# Edits to a nanobody against a Planctomycetota carrier domain-containing protein

The target was a carrier domain-containing protein from Planctomycetota.

Target sequence: MVRAFLRSPIEGEPLSISRTQVIDAIREIIRTDLKFSGIELGEELELVGGGLSLDSLDLLMLVTGIEKRFGHKISTKLLNRETMGSIGSFADFAHRELEALKS

Starting nanobody, the binder, numbered sequentially along its chain: QVQLVESGGGLVQAGGSLRLSCAASRSGLNFLSMGWYRQAPGKQRELVADISSGGSSNYADSVKGRFTIARDNAKNTAYLQMNSLKPEDTAVYYCNAVQRIFFEINIWGQGTQVTVSS

Structure prediction before any mutation:
């Protein structure tokens, strides 16, 4: 089931991770693991500061949650105010990193 | 998400004292620094005092000798003892805490009003 669902139409080629899958995962982690409810999770919403106001533990849980969901480790050296500025910017960054790390 | 909850504000006569407290709502966090800022009507928010995890403190010139900052690292709580209060100290006082995991994050409290009557 999972292998068939994730299999690409080109035989033998590993499935690509879509940006939409990454955004959906980010939103799911925010709603369920970080326990945000009743708020619109738009792509421009800031993760820190006036937006979601995530603290250090929240950010760690977000990153590790993405790593566990997609089975790849993300380099923490590349995590900064720009790459983690908003839901959209983190999705863009995580999508690029996860695509680069697939075997 | 951590909340910083300030308490201890209120109305006091000039020359009086107040002690502000700021407690973090989430345990297990390590703050690089905690501090207090204030904002009076029509003015910019200004640093009052801050204190590092190692106990180094810094004060605005206008409060030196009158205010003392301390922190209890085990409770993730900062205290501001305000003595010899002046009407010029009237402001909303905001707690601030700084964290770092991937980059520096500033966490702010909602503020507590201090009003010093003459």
């Amino acid at each position: 089931m999972v292998r068939a669902f994730l299999r690409s139409p080109i035989e033998g080629e590993p499935l690509s991770i879509s940006r939409t899958q990454v955004i959906d995962a980010i939103r799911e982690i925010i709603r369920t693991d970080l326990k945000f409810s009743g708020i619109e999770l738009g792509e421009e919403l800031e993760l820190v500061g006036g937006g979601l106001s995530l603290d250090s533990l929240d950010l760690l849980m977000l990153v590790t949650g993405i790593e566990k969901r997609f089975g790849h480790k993300i380099s923490t050296k590349l995590l900064n105010r720009e790459t983690m500025g908003s839901i959209g910017s983190f999705a863009d960054f995580a999508h690029r990193e996860l695509e680069a790390l697939k075997s | 998400q951590v909340q910083l909850v300030e308490s201890g504000g209120g109305l006091v006569q000039a020359g009086g004292s107040l002690r502000l407290s700021c407690a973090a709502s989430r345990s297990g966090l390590n703050f690089l620094s905690m501090g207090w800022y204030r904002q009076a009507p029509g003015k910019q928010r200004e640093l009052v005092a801050d204190i590092s995890s190692g106990g180094s403190s810094n004060y605005a010139d206008s409060v030196k000798g009158r205010f003392t900052i301390a922190r209890d690292n085990a409770k993730n709580t900062a205290y501001l003892q305000m003595n010899s209060l002046k009407p010029e100290d009237t402001a909303v006082y905001y707690c601030n805490a700084v964290q770092r995991i991937f980059f520096e994050i500033n966490i702010w409290g909602q503020g507590t009003q201090v009003t010093v009557s003459s």

All structures and binding effects described here were computed rather than measured, and only experiments could confirm them.

## Step 1: I107P

The binder's I107, in CDR3, rested against the target's D55 and was replaced with proline. The predicted affinity of I107P was severely compromised, and the starting design remained the running best. The variant could not be placed reliably on the target. Proline restricts the backbone and lacks an amide hydrogen, so it may have distorted the end of CDR3.

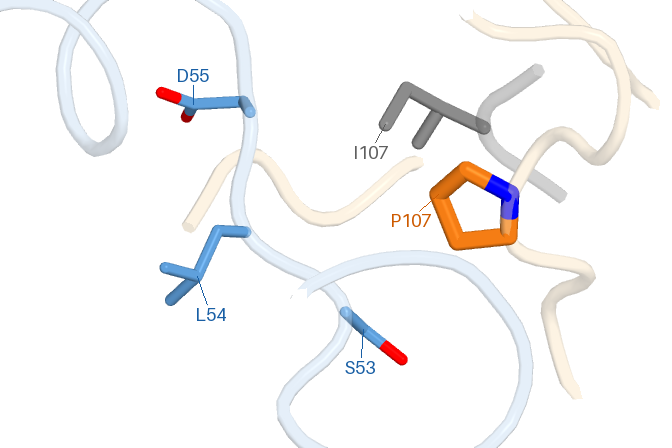
I107P laid onto the earlier design's pose near target S53, L54 and D55, with the old side chain gray, the new one orange and target residues blue. Dashes in these pictures mark polar contacts in a single prediction; some don't hold up in repeat predictions, and the text doesn't count them.

## Step 2: F102M

The binder's F102, in CDR3, sat in a largely hydrophobic patch formed by target L59, L60, V63, T76, L79 and M84. With F102M, the binder was predicted to be a far looser partner, and the edit was dropped. No dependable bound arrangement emerged. Methionine is hydrophobic, but its flexible chain probably could not replace a broad, rigid ring.

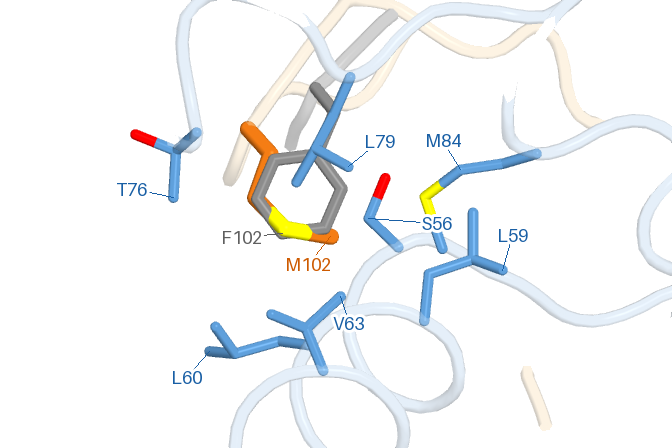
F102M beside target L59, L60, V63, T76, L79 and M84.

## Step 3: F102L

Leucine was tried next in place of the binder's F102 ring, which reached from target L59 to M84. The F102L change hurt predicted binding badly and was not kept. Its position on the target was again uncertain, suggesting that hydrophobic character alone was insufficient here.

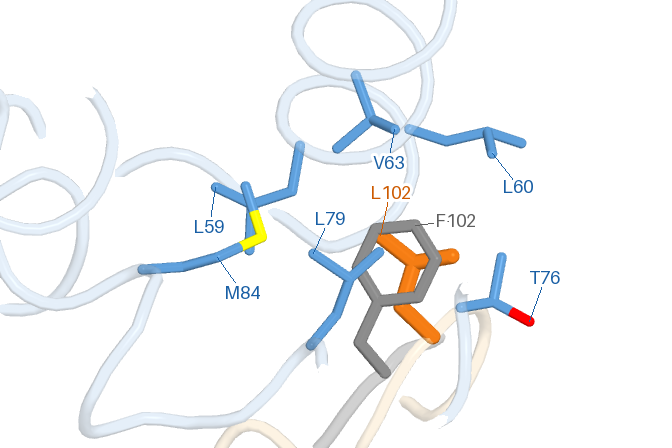
F102L among target L59, L60, V63, T76, L79 and M84.

## Step 4: I105L

The binder's I105, in CDR3, lay against target S56 and L59 and was exchanged for its isomer, leucine. I105L seemed to leave predicted affinity about intact, so the running best stood. Leucine kept those contacts and also reached target V48 and D55. The site apparently tolerated a different shape of the same size, without rewarding the extra contact.

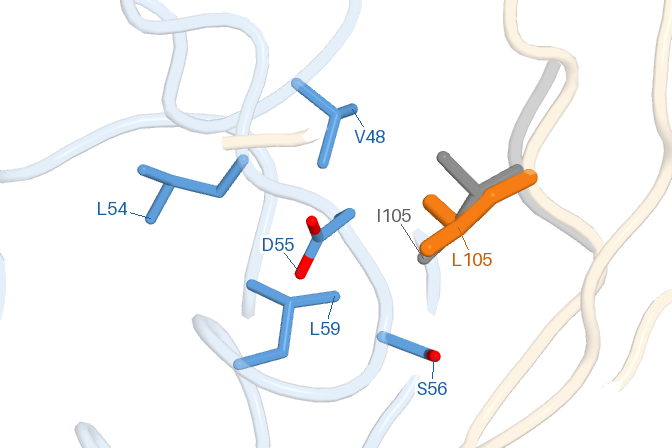
I105L with target V48, D55, S56 and L59.

## Step 5: E104D

The binder's E104, in CDR3, used its backbone to hydrogen-bond with target R81. Versus the running best, the E104D variant was predicted to be the weaker binder and was discarded. The bond persisted, and the binder's I105 gained contact with target V48, so the contacts did not explain the decline. Aspartate may have suited the loop's conformation less well.

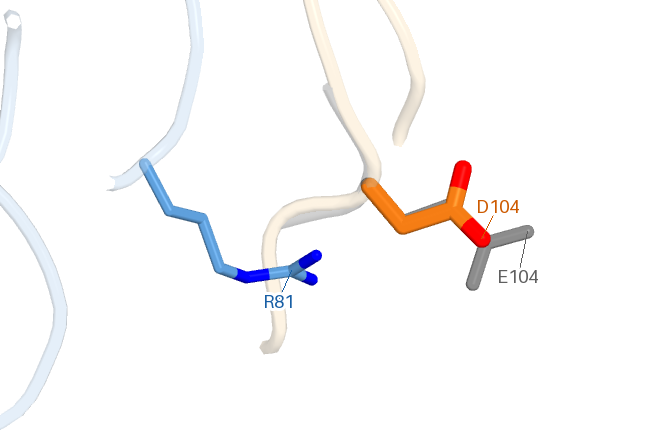
E104D next to target R81.

## Step 6: F102V

Valine replaced the binder's F102 in the patch around target L60, V63 and L79. F102V was computed to be a large regression from the running best and was rejected. No trustworthy complex was obtained. The short, branched side chain was probably unable to span the surface that the ring had covered.

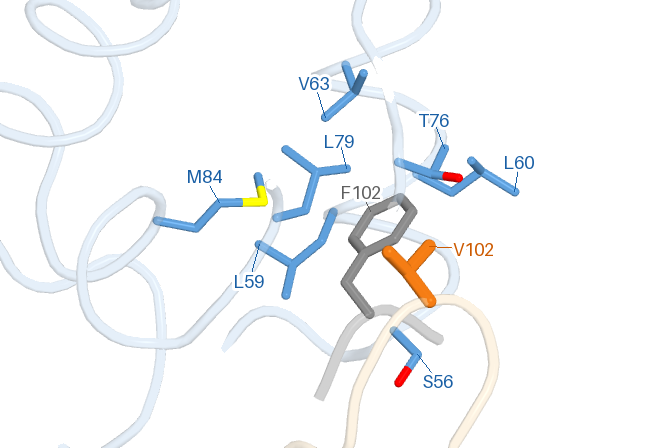
F102V facing target L59, L60, V63, T76, L79 and M84.

## Step 7: L29H

The binder's L29, in CDR1, only grazed target D55, S56 and L57. Predicted affinity for L29H was compromised, and leucine was retained. Histidine hydrogen-bonded to D55 and leaned on D55 and L57, but the binder's R26 lost L57. The binder's I101 also moved from target L59 to L60, while its I105 gained V48. The new bond may not have repaid these rearrangements or the cost of removing water from a polar ring.

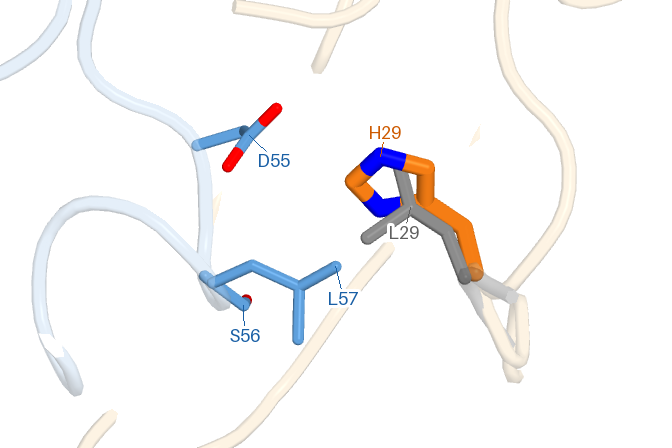
L29H near target D55, S56 and L57.

## Step 8: E104P

Proline replaced the binder's E104, whose backbone bonded to target R81. Once E104P was introduced, the target was expected to find the binder a much looser partner, so the edit was abandoned. The binding geometry could not be established. Together with E104D, this suggested that the position was sensitive to backbone shape, which proline strongly constrains.

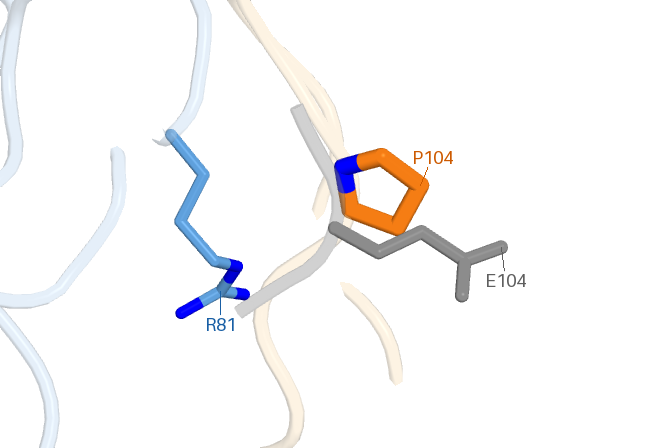
E104P alongside target R81.

## Step 9: I105V

The binder's I105, in contact with target S56 and L59, was shortened to valine. The I105V change greatly hurt modelled binding and was not carried forward. Valine merely brushed the surrounding target residues. The binder's Q99 lost its hydrogen bond to the S56 side chain, and its I101 shifted from target L59 to L60. Since leucine had been tolerated, side-chain reach seemed to matter more than the branching pattern.

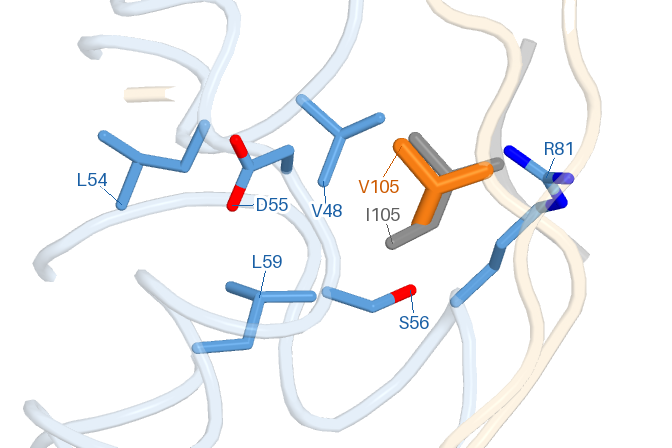
I105V amid target V48, L54, D55, S56, L59 and R81.

## Step 10: Q99E

The binder's Q99, in CDR3, touched target S56 and hydrogen-bonded to both its backbone and its side chain. Q99E seemed to enhance predicted affinity, and the variant became the running best. Glutamate preserved these bonds and added contact with target D55. A carboxylate may have accepted hydrogen bonds from S56 more strongly than the amide had, enough to offset the like charge of D55.

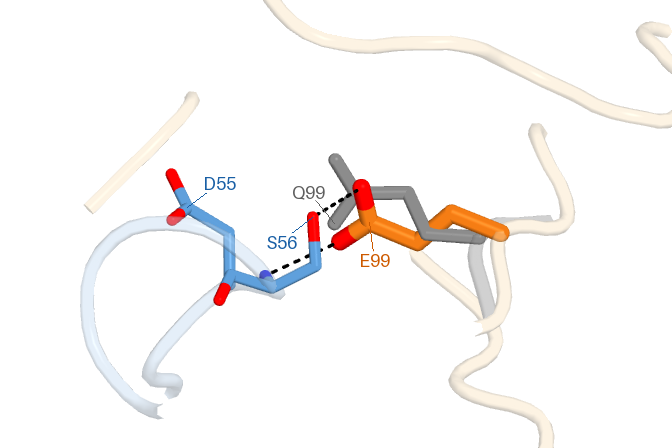
Q99E with target D55 and S56.

## Step 11: L29I

In the running best, which now carried Q99E, the binder's L29 rested on target D55 and L57. Against that design, the L29I variant was predicted to be a much weaker binder and was set aside. Isoleucine touched the same residues, but the binder's Q1 lost its hydrogen bond to the target's L52 backbone, and its I101 traded target L59 for L60. As histidine had also fared poorly, leucine's particular shape may have helped seat the surrounding residues.

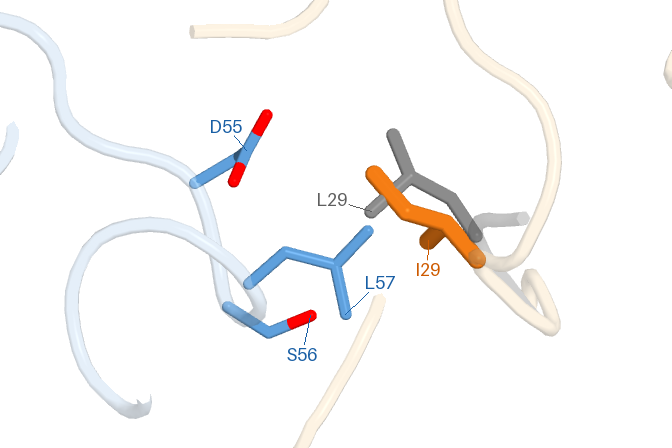
L29I beside target D55, S56 and L57.

## Step 12: I101W

The binder's I101, in CDR3, contacted target S56 and L59 and was enlarged to tryptophan. In the computed comparison, I101W represented essentially no change from the running best, and it was not adopted. Tryptophan extended to target L60 and M84, while the neighboring binder residue F102 lost L59, L60 and V63. The adjacent rings appeared to compete for one surface, so gains and losses may have cancelled.

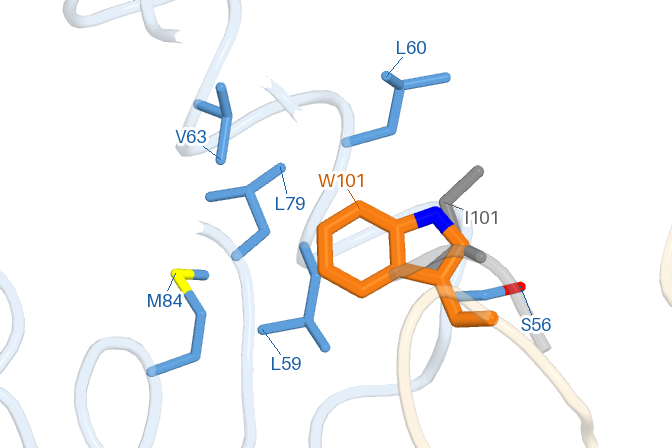
I101W near target S56, L59, L60 and M84.

## Step 13: S57T

The binder's S57, in CDR2, made no consistent contact with the target. Predicted affinity for S57T was essentially unaltered, and serine stayed. Threonine likewise remained clear of the target, which probably explained why an added methyl group mattered so little.

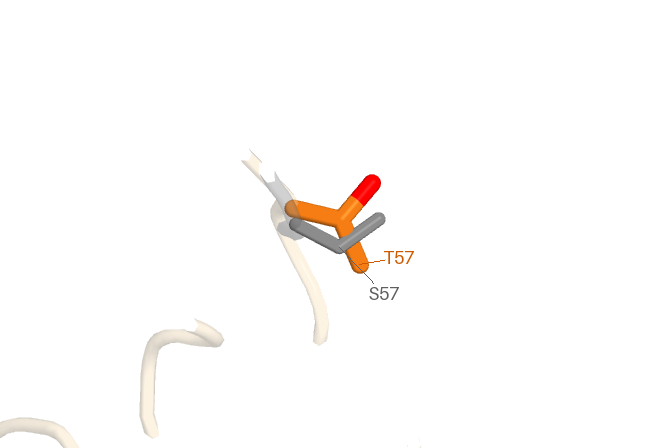
S57T, with no target residue close enough to be drawn.

## Step 14: F102G

Glycine removed the binder's F102 side chain from the patch containing target L59, L60, V63 and M84. With F102G in place, the binder was predicted to be a far looser partner, and the running best stood. Glycine only skimmed target L79 and N80. The binder's Q1 also lost its bond to the L52 backbone, and its I105 lost L59. The ring therefore seemed to steady the interface beyond its own site.

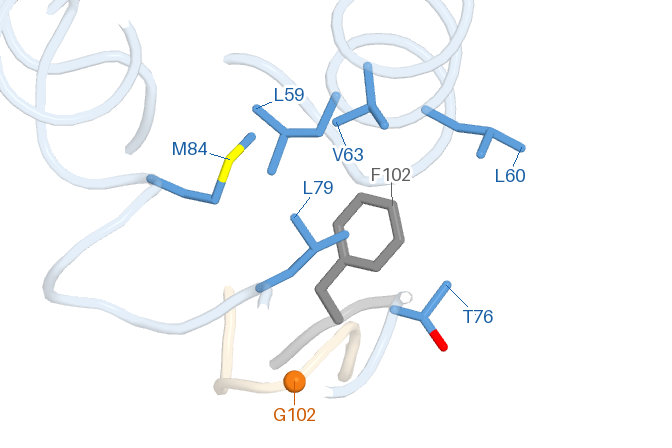
F102G opposite target L59, L60, V63, T76, L79 and M84.

## Step 15: E99L

The binder's E99 touched target D55 and S56 and hydrogen-bonded to the latter. The E99L change was predicted to hurt binding severely, so glutamate was kept. The variant had no well-defined placement on the target. Unlike glutamine and glutamate, leucine has no side-chain oxygen, and it probably left the polar groups of S56 without a partner.

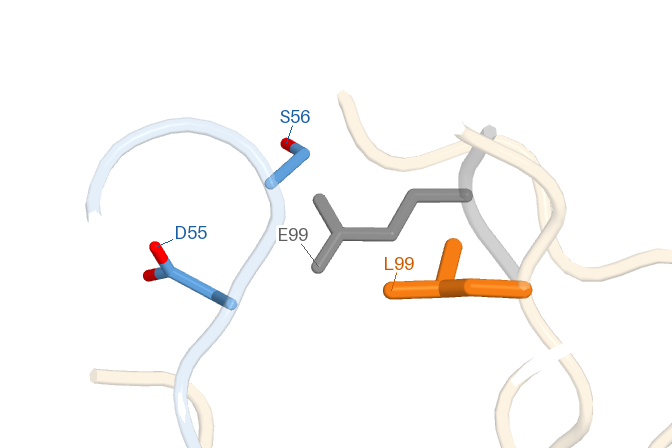
E99L next to target D55 and S56.

## Step 16: G28N

The binder's G28, in CDR1, made only glancing contact with target L57. G28N seemed to diminish predicted affinity sharply and was dropped. No reliable complex was available to show why. CDR1 may have needed glycine's backbone freedom, or there may have been little room for a side chain.

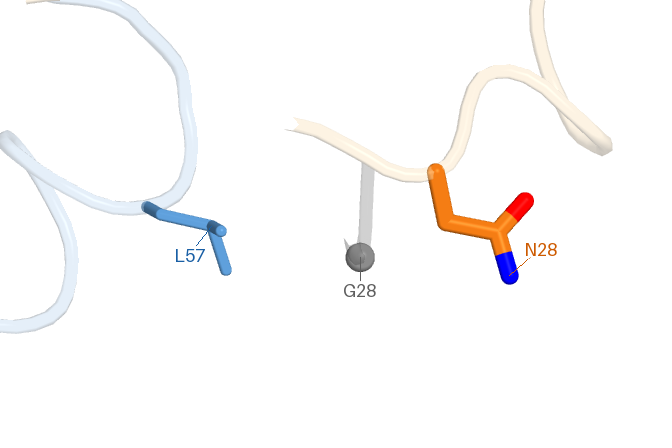
G28N laid onto the earlier design's pose near target L57.

## Step 17: F102W

Tryptophan replaced the binder's F102, which still contacted target L59, L60, V63, T76, L79 and M84. Versus the running best, the F102W variant was predicted to be the stronger binder, and it took over that role with Q99E retained. Tryptophan touched the same residues, while the binder's I101 shifted from target L59 to L60. The larger ring probably filled the patch more completely, consistent with the steep predicted losses for methionine, leucine, valine and glycine.

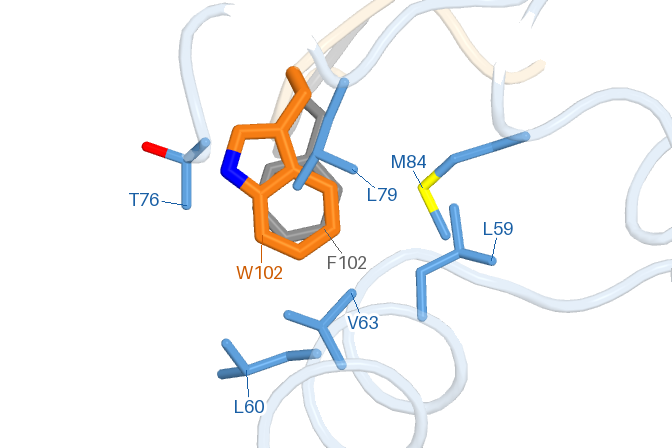
F102W among target L59, L60, V63, T76, L79 and M84.

## Step 18: R26G

The binder's R26, in CDR1, formed salt bridges with target D55 and D58 and lay against D55 and L57. R26G was computed to be a large regression from the running best and was rejected. Glycine held no lasting target contact. The binder's L29 lost D55 and L57, and its Q1 lost the bond to the L52 backbone, although its F103 gained target L79. Arginine probably both complemented the acidic residues and held this side of the binder in place.

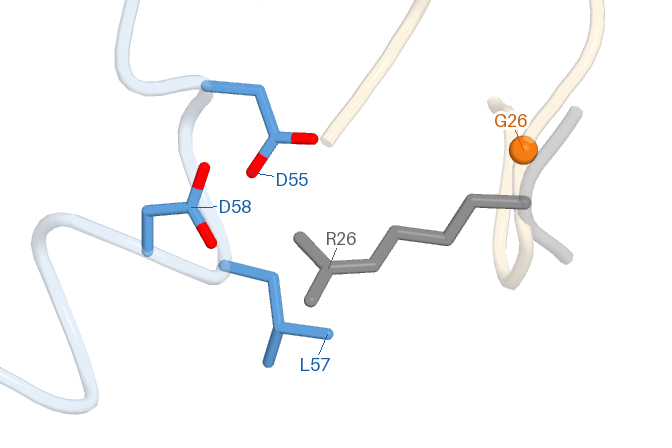
R26G near target D55, L57 and D58.

## The final design

The best design overall carried Q99E and F102W. It was predicted to bind far better than the starting design, and its interface was modelled with confidence.

Final sequence: QVQLVESGGGLVQAGGSLRLSCAASRSGLNFLSMGWYRQAPGKQRELVADISSGGSSNYADSVKGRFTIARDNAKNTAYLQMNSLKPEDTAVYYCNAVERIWFEINIWGQGTQVTVSS

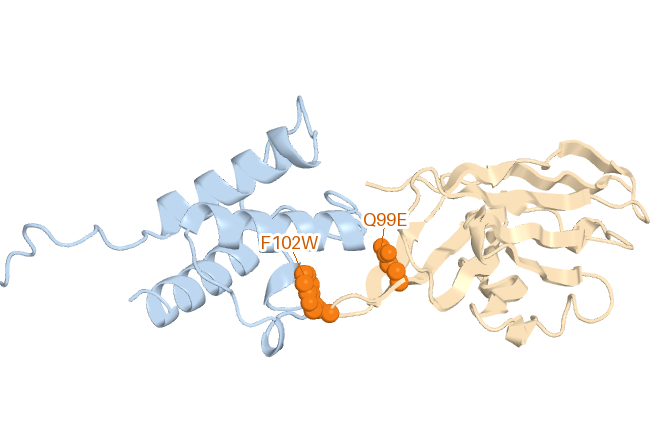
The whole final complex, with the target pale blue, the binder pale orange and the side chains changed by Q99E and F102W as orange spheres.

## What the target wants from a binder

The predictions favored a large aromatic side chain at binder position 102, covering target L59, L60, V63, T76, L79 and M84. Tryptophan did best, followed by phenylalanine. Position 105 needed the reach of isoleucine or leucine toward target S56 and L59, whereas extra bulk at position 101 brought no net gain. The binder's F103 extended the interface to target V48, L59, N80, R81 and M84, but was never varied.

Around target D55, S56 and D58, the predictions favored specific polar partners: a hydrogen-bond acceptor at binder position 99, preferably glutamate despite its proximity to D55, and arginine at 26 for the aspartates. The binder's unedited Q1 and V2 added hydrogen bonds to target L52, D55 and D58. Glycine at binder position 28, leucine at 29 and glutamate at 104 outperformed every replacement tried.

The edits to avoid, on these predictions, were smaller, nonaromatic residues at binder position 102, shortening at 105, loss of the polar side chains at 26 or 99, and proline at 104 or 107. Added contacts alone were a poor guide, since several edits gained them without improving predicted binding.